# Designing a minibinder against ribosomal silencing factor RsfS

RsfS is a bacterial protein that represses translation by keeping the two ribosomal subunits apart. The site considered here spans the face of its β-sheet, the adjoining loops and a helical stretch near the C-terminus.

Target sequence: MKEDTENLKDFILECLKGKKATQIECMELNVAVPFADYMIFASGRSVKNIRAIAEHVTLQLKHEMNLNANFEGAEGSDWVLIDAGDVVVHLFHPETREQLKLEALWKRRNSDASSGSDG

Starting binder, 89 residues: MSELEKAKEALTSAMRAISEELLERIREEAGEDDPYAELFEQMIEVVLRLAEKSVAQAENIEELRRPGRMFYYQVVGLMEAFREKLKEQ

This is the structural model for those sequences.
Amino acid sequence: MKEDTENLKDFILECLKGKKATQIECMELNVAVPFADYMIFASGRSVKNIRAIAEHVTLQLKHEMNLNANFEGAEGSDWVLIDAGDVVVHLFHPETREQLKLEALWKRRNSDASSGSDG
Amino acid sequence: MSELEKAKEALTSAMRAISEELLERIREEAGEDDPYAELFEQMIEVVLRLAEKSVAQAENIEELRRPGRMFYYQVVGLMEAFREKLKEQ
């Protein structure tokens, strides 16, 4: 399970690099944020470019890993969210990324986590 | 209706209700003329639509846990980011 998640995360990072996303950052999530194992943040040059990156990632996951991932963004949005199960990807226009500071927020939530084993 | 379809409807209804409350709260806290409030409203709707797609694809009740958690944690994070932006004014 952990190794499958590592392979998924690495595959997505390679897809993003291949489609020339920039400022690619990956964060391992802890048990206090239990919806995924990794969150990836990346930037694209435009709304159109961001959507093209998301479509590429989604298609590659389906074809190469038999994984049904989904993505959504607002119409003409400069933010797109990809749900690949154990890995969630945020794609931003750089200006929106700076304005929202979601990466910094998630880093704080991740570091503030109270760890605990519960089922 | 099956147990799975009942569970899907219950989760979808809860997520929609939470989304509507959060949109109303954003409008109340920011007022109508705040351009980044509109951005956060759109982001809430994006998370809802994404979670609804994942719910629709679920083949058993266990598979509903992850999209529900994804929805919950993402919108909580968005609201926190929104409130931090309001403090900056």

The target's strands present W79, L81 and H90 beside the polar N70 and the acidic E72 and D83. Its loops contribute F35, G73 and A74, while the helical stretch carries L100, L102, L105, W106 and the basic R108 and R109. The binder meets this surface with helices 2 and 3.

Every structure and binding outcome below comes from computation rather than experiment. Each trial makes one or two swaps in the binder and is compared with the parent sequence, the best design up to that point.

## 1. What does V47K do on helix 2?

V47K gives a predicted loss. Binder V47 only grazes target W79 and L81; the lysine finds no lasting partner, and the binder docks differently. A charged group is probably costly to place beside these nonpolar side chains. The parent sequence keeps V47.

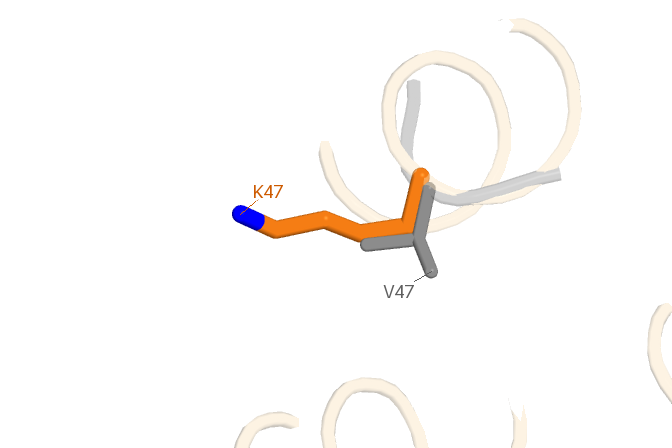
V47K is shown with the old binder laid onto the new pose, the old side chain gray and the new one orange; target residues, blue in close-ups, are too distant to be drawn here. In every panel, a dashed line is a polar contact in that particular model; the text counts only contacts that most of the models share.

## 2. What follows when K53E reverses a charge?

K53E is computed to be strongly unfavorable. On helix 2, binder K53 lies against target N70, forms a salt bridge with E72 and hydrogen-bonds to the F71 backbone. The glutamate keeps none of this in an altered pose. It cannot donate that hydrogen bond, and target E72 would likely repel it. The swap is dropped.

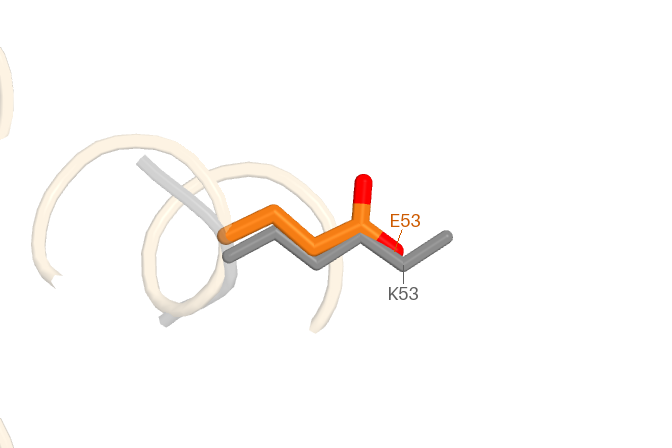
K53E appears with the old binder overlaid on the new pose and no target residue in range.

## 3. How does the aromatic swap V46Y fare?

V46Y brings a large predicted loss. Binder V46, on helix 2, nestles against target E72, G73, A74 and W79, whereas the tyrosine holds no consistent contact. Elsewhere, binder R49 loses its hydrogen bond to target G73, binder K53 its packing against target E72, and binder E84 its salt bridge with target R108. The ring seems too bulky for this spot, and valine stays.

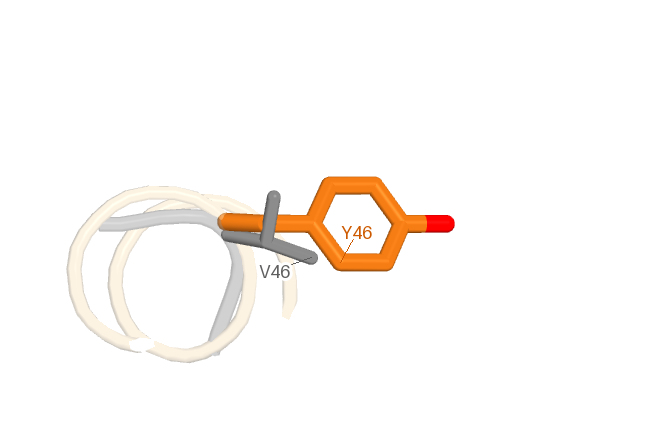
V46Y is seen with the old binder placed on the new pose, without any target residue near enough to draw.

## 4. What comes of the nonpolar pair R49I/E80L?

R49I/E80L is computed to be highly unfavorable. Binder R49, on helix 2, pairs with target E72 and hydrogen-bonds to the G73 backbone. Binder E80, on helix 3, rests against target L105 and pairs with R109. In the changed pose, the isoleucine has no regular partner and the leucine sits by target E72 and W79, on another part of the site. Lost charge pairing is a plausible cause, though the swaps cannot be judged separately. Neither is kept.

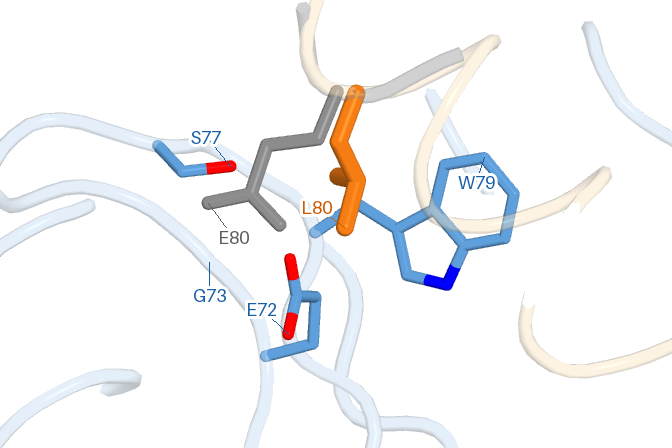
E80L is shown with target E72, G73, S77 and W79, the old binder laid onto the new pose.

## 5. How does the binder respond to K53F/M70W?

A large predicted loss follows K53F/M70W. Binder K53 had polar bonds to target E72 and F71, and binder M70, on helix 3, touched target F35. The binder repositions, and neither new ring engages the target steadily. The missing charge, the added bulk or both could be responsible, and the parent sequence stands.

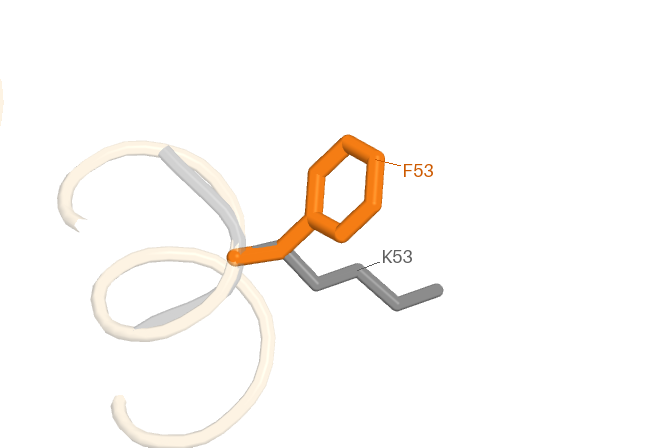
K53F is drawn with the old binder superimposed on the new pose and no target residue nearby.

## 6. What happens when Y73I/L78A trims helix 3?

Y73I/L78A is computed to be roughly neutral. Originally, binder Y73 meets target F35 and binder L78 meets target L102. In a different pose, the isoleucine lies against target E72, L81 and D83, while the alanine has no persistent contact. The new arrangement may offset what is lost, but it offers no clear advantage and is not carried forward.

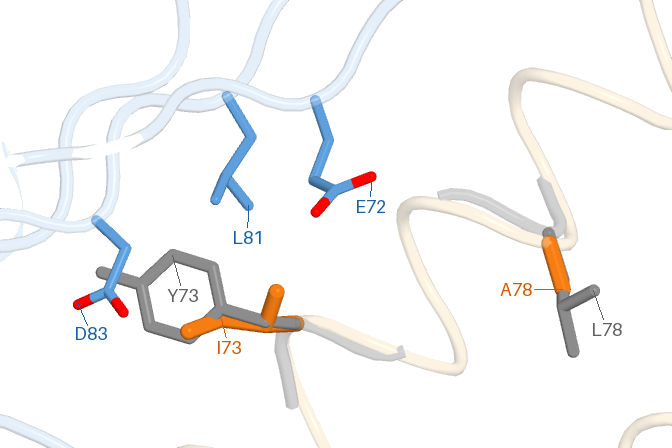
Y73I/L78A appears with target E72, L81 and D83, the old binder overlaid on the new pose.

## 7. What is the effect of E80S?

E80S produces a large predicted loss and is discarded. Serine is too short and lacks the charge to reproduce binder E80's packing against target L105 and salt bridge with R109. The variant cannot be placed reliably on the target, so its contacts are unknown. Still, this single swap suggests that the glutamate helps anchor helix 3.

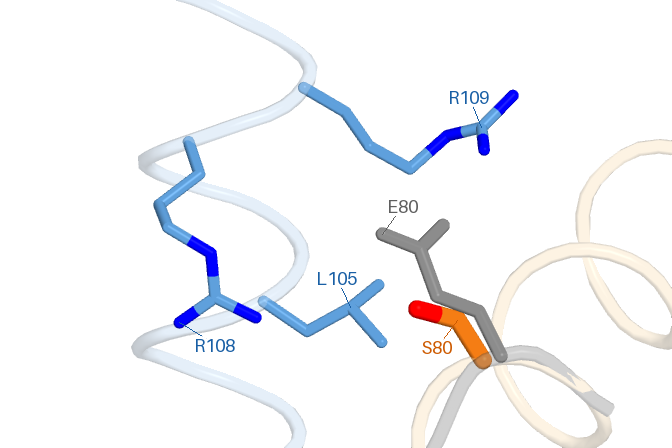
E80S is shown with target L105, R108 and R109, the variant laid onto the earlier design's pose.

## 8. Where does R69Q/E84R lead?

R69Q/E84R is computed to be unfavorable. Both swaps lie on helix 3, and the pose changes. Binder Q69 retains the arginine's contact with target F35 and adds hydrogen bonds to the F35 and G85 backbones. Binder position 84 trades a salt bridge with target R108 for contact with target A74. Losing that charge pair may outweigh the new bonds, but the trial does not isolate it. Both swaps are left behind.

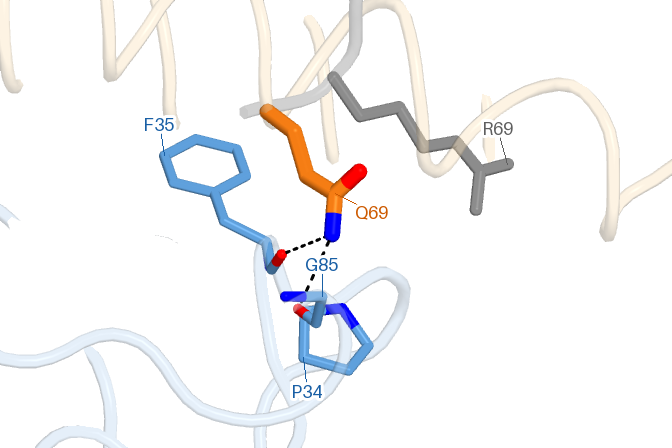
R69Q is seen beside target P34, F35 and G85.

## 9. What does L39S/L50M do on helix 2?

The predicted loss from L39S/L50M is large. Binder L39 touches target L100, and binder L50 spreads across target N70, F71, E72, L81 and D83. Neither replacement maintains a contact in the resulting, different pose. Serine offers little nonpolar surface, and flexible methionine may fit the sheet less snugly, so either could contribute. Both leucines remain.

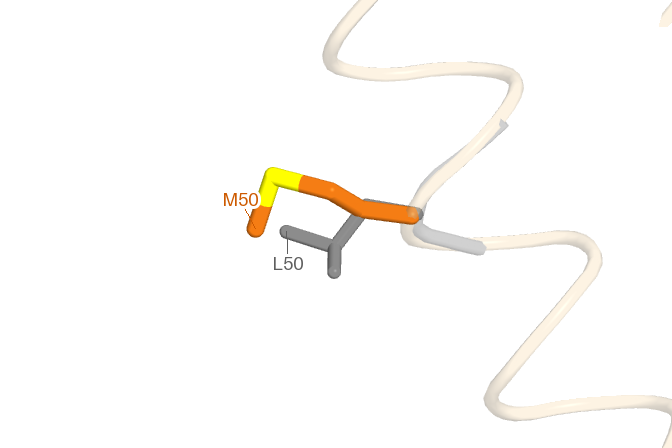
L50M is shown with the old binder set onto the new pose and no target residue close enough to include.

## 10. How does Y73M compare with the parent sequence?

Y73M comes out as a predicted loss and is not adopted. The binder's tyrosine lay against target F35; the methionine instead meets target E72, L81 and D83 in another pose. Isoleucine reached the same residues in trial 6, alongside L78A, with little net change, so these contacts alone do not explain the loss.

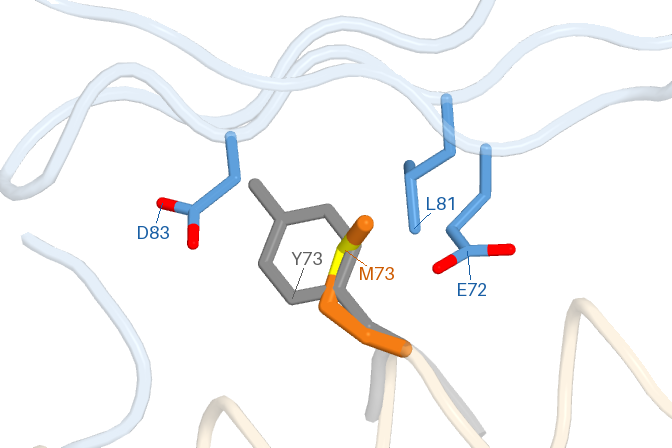
Y73M is drawn with target E72, L81 and D83, the old binder laid onto the new pose.

## 11. What happens with Q74M on helix 3?

Q74M is computed to be very unfavorable. Binder Q74 only brushes target F35, M39, L81, V88, H90 and W106. Methionine might seem suited to these mostly nonpolar neighbors, yet the binder shifts and the new side chain settles against none of them. A polar group may matter here, although such light contacts hardly explain so large a loss. Glutamine is retained.

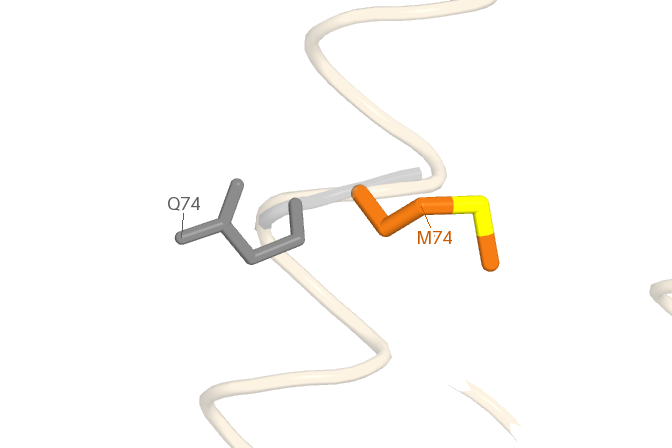
Q74M appears with the old binder overlaid on the new pose and no target residue within drawing distance.

## 12. What results from R49K/E84M?

R49K/E84M leads to a predicted loss. The pose changes, and binder K49, though still positive, does not reproduce arginine's bonds to target E72 and G73. Binder M84 touches target S77, whereas the glutamate paired with target R108. Arginine's reach and branched hydrogen-bonding tip may matter, but removing the acid could equally account for the result. The parent sequence is unchanged.

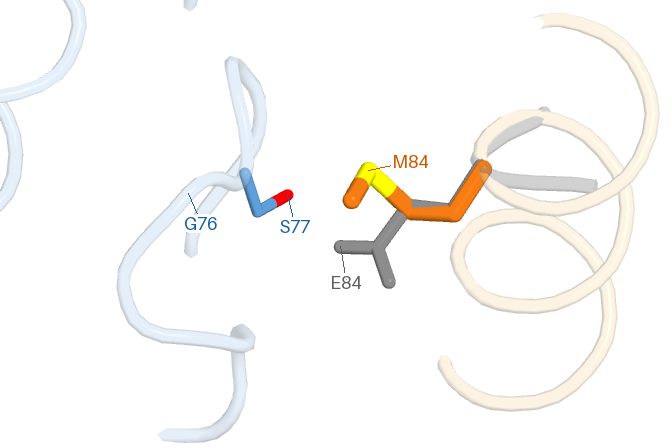
E84M is shown with target G76 and S77, the old binder superimposed on the new pose.

## 13. How do the rings of L50F/Q74F fare?

L50F/Q74F gives a large predicted loss. In the parent sequence, binder L50 sits on the target's sheet and binder Q74 skims the patch around target H90, both beside target L81. The variant has no trustworthy pose from which to read new contacts. Crowding by one or both rigid rings is possible, and neither swap is kept.

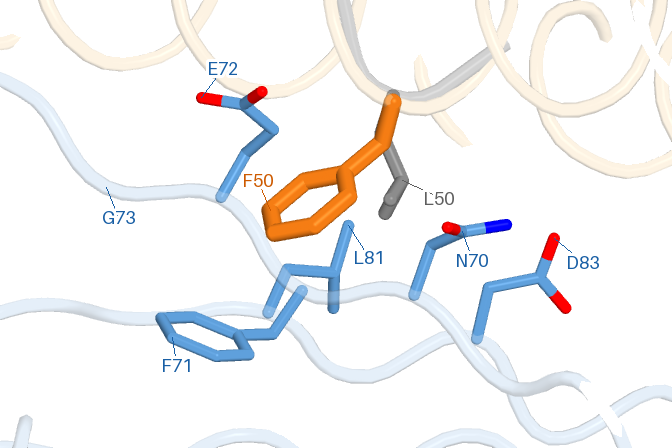
L50F is seen with target N70, F71, E72, G73, L81 and D83, the variant placed on the earlier design's pose.

## 14. What comes of L78F/K85R on helix 3?

L78F/K85R is computed to be favorable. Binder F78 keeps leucine's contact with target L102 and also reaches W79, plausibly filling the nonpolar space between the target's helix and sheet. Binder R85 hydrogen-bonds to target Q99, where the lysine had bonded to that residue's backbone.

Elsewhere, binder Y36 gains contact with target Q99, and binder Q74 with target F35. Against this, binder V46 leaves target A74, binder L50 leaves target D83, and binder K53 loses its hydrogen bond to target F71. Neither swap can take sole credit, and both enter the parent sequence.

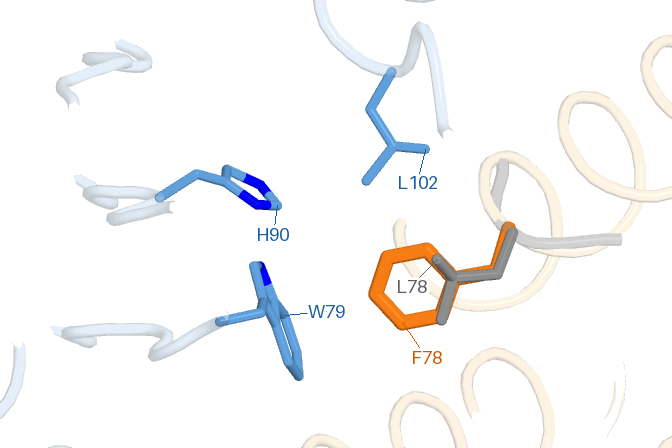
L78F is shown with target W79, H90 and L102.

## 15. What is the effect of V46A?

V46A yields a predicted gain. The binder's alanine touches target E72, G73 and W79 just as valine did, while binder L50 regains contact with target D83. A smaller side chain may let helix 2 settle closer to the sheet, which would also fit the large loss with tyrosine. V46A joins L78F/K85R in the parent sequence.

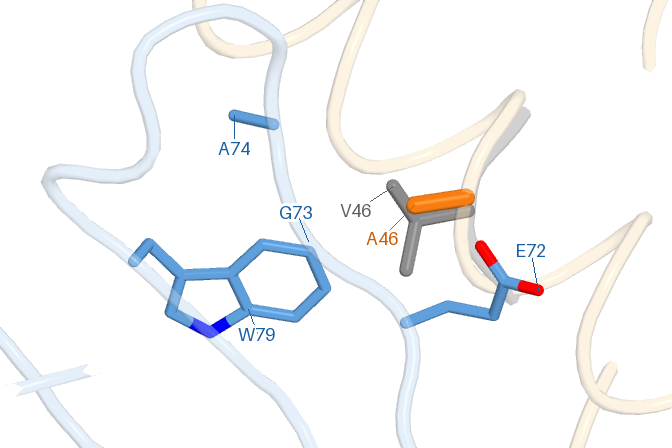
V46A appears beside target E72, G73, A74 and W79.

## 16. How does the binder respond to Q74H?

Q74H is computed to be favorable and is carried forward. In the current parent sequence, binder Q74 touches target L81 and hydrogen-bonds to H90. Histidine preserves both interactions and also lies against target F35 and W106. Along helix 3, binder R66 gains hydrogen bonds to the backbones of target F35 and G85, as does binder R69 to that of target P34.

Histidine appears to suit this pocket by combining a compact, flat ring with hydrogen-bonding nitrogens. Methionine and phenylalanine lack such nitrogens, though both were tried in the starting design, and phenylalanine only with another swap.

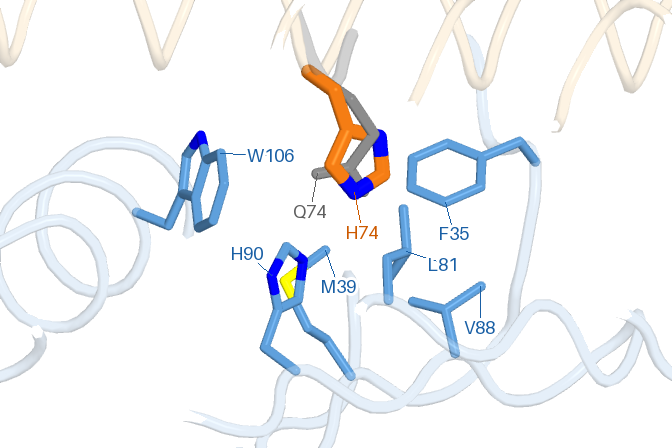
Q74H is drawn among target F35, M39, L81, V88, H90 and W106.

## 17. What follows from R49V?

R49V causes a large predicted loss. Valine can supply neither binder R49's salt bridge with target E72 nor its hydrogen bond to the G73 backbone, and no dependable pose emerges. Earlier replacements of R49 came with a second swap; this one stands alone, giving better grounds to infer that arginine anchors helix 2. R49 stays.

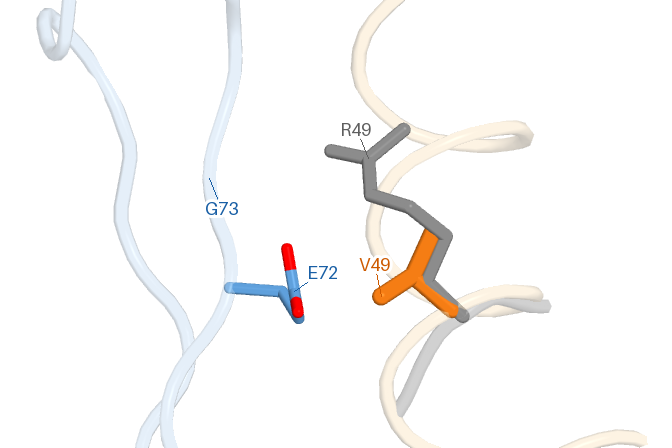
R49V is shown with target E72 and G73, the variant laid onto the earlier design's pose.

## 18. How does the acidic swap A46E fare?

A46E is computed to be strongly unfavorable. The binder's glutamate still touches target W79 and forms a hydrogen bond to S77, but gives up alanine's contacts with target E72 and G73. Nearby, binder Q42 loses its packing against target A74 and E75 and its hydrogen bond to the E75 backbone. A longer, negative side chain probably fits poorly in this tight, acidic neighborhood. Alanine is retained.

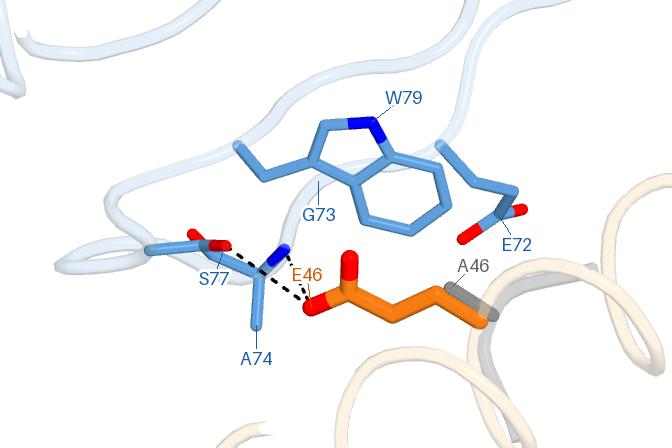
A46E is seen with target E72, G73, A74, S77 and W79.

## The resulting design

The best design overall comes from trial 16. It carries V46A/Q74H/L78F/K85R and shows a large predicted gain over the start, with a confidently modelled interface.

Final binder sequence: MSELEKAKEALTSAMRAISEELLERIREEAGEDDPYAELFEQMIEAVLRLAEKSVAQAENIEELRRPGRMFYYHVVGFMEAFRERLKEQ

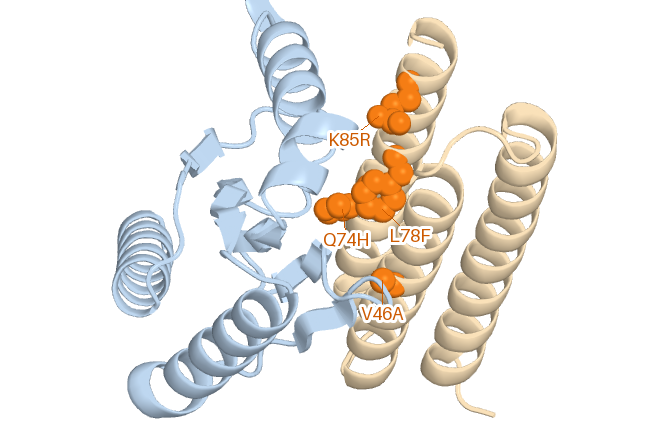
The whole final complex is shown with the target pale blue, the binder pale orange and the side chains of V46A/Q74H/L78F/K85R as orange spheres.

## What RsfS wants from a binder

Along helix 2, the predictions favor a close fit with positive charges facing target E72. Binder R49 and K53 provide those charges, and position 46 does best with a small side chain, alanine. Binder L50 covers the sheet, while binder L39, F40, M43 and V47 offer nonpolar surface to the patch formed by target W79 and L100.

Along helix 3, they favor histidine at binder position 74, which hydrogen-bonds to target H90 within a nonpolar pocket, and tyrosine at 73 beside target F35. Acidic binder residues E80 and E84 complement target R109 and R108, with the clearer evidence for E80. Binder F78, against target W79, L102 and W106, is favored jointly with binder R85, which bonds to target Q99.

The predictions argue against bulk or negative charge at binder position 46, lysine at 47, methionine at 73 or 74, and removing or reversing the charges at 49, 53 and 80. Replacing binder L50 or E84 also looks risky, although each was changed only alongside another swap.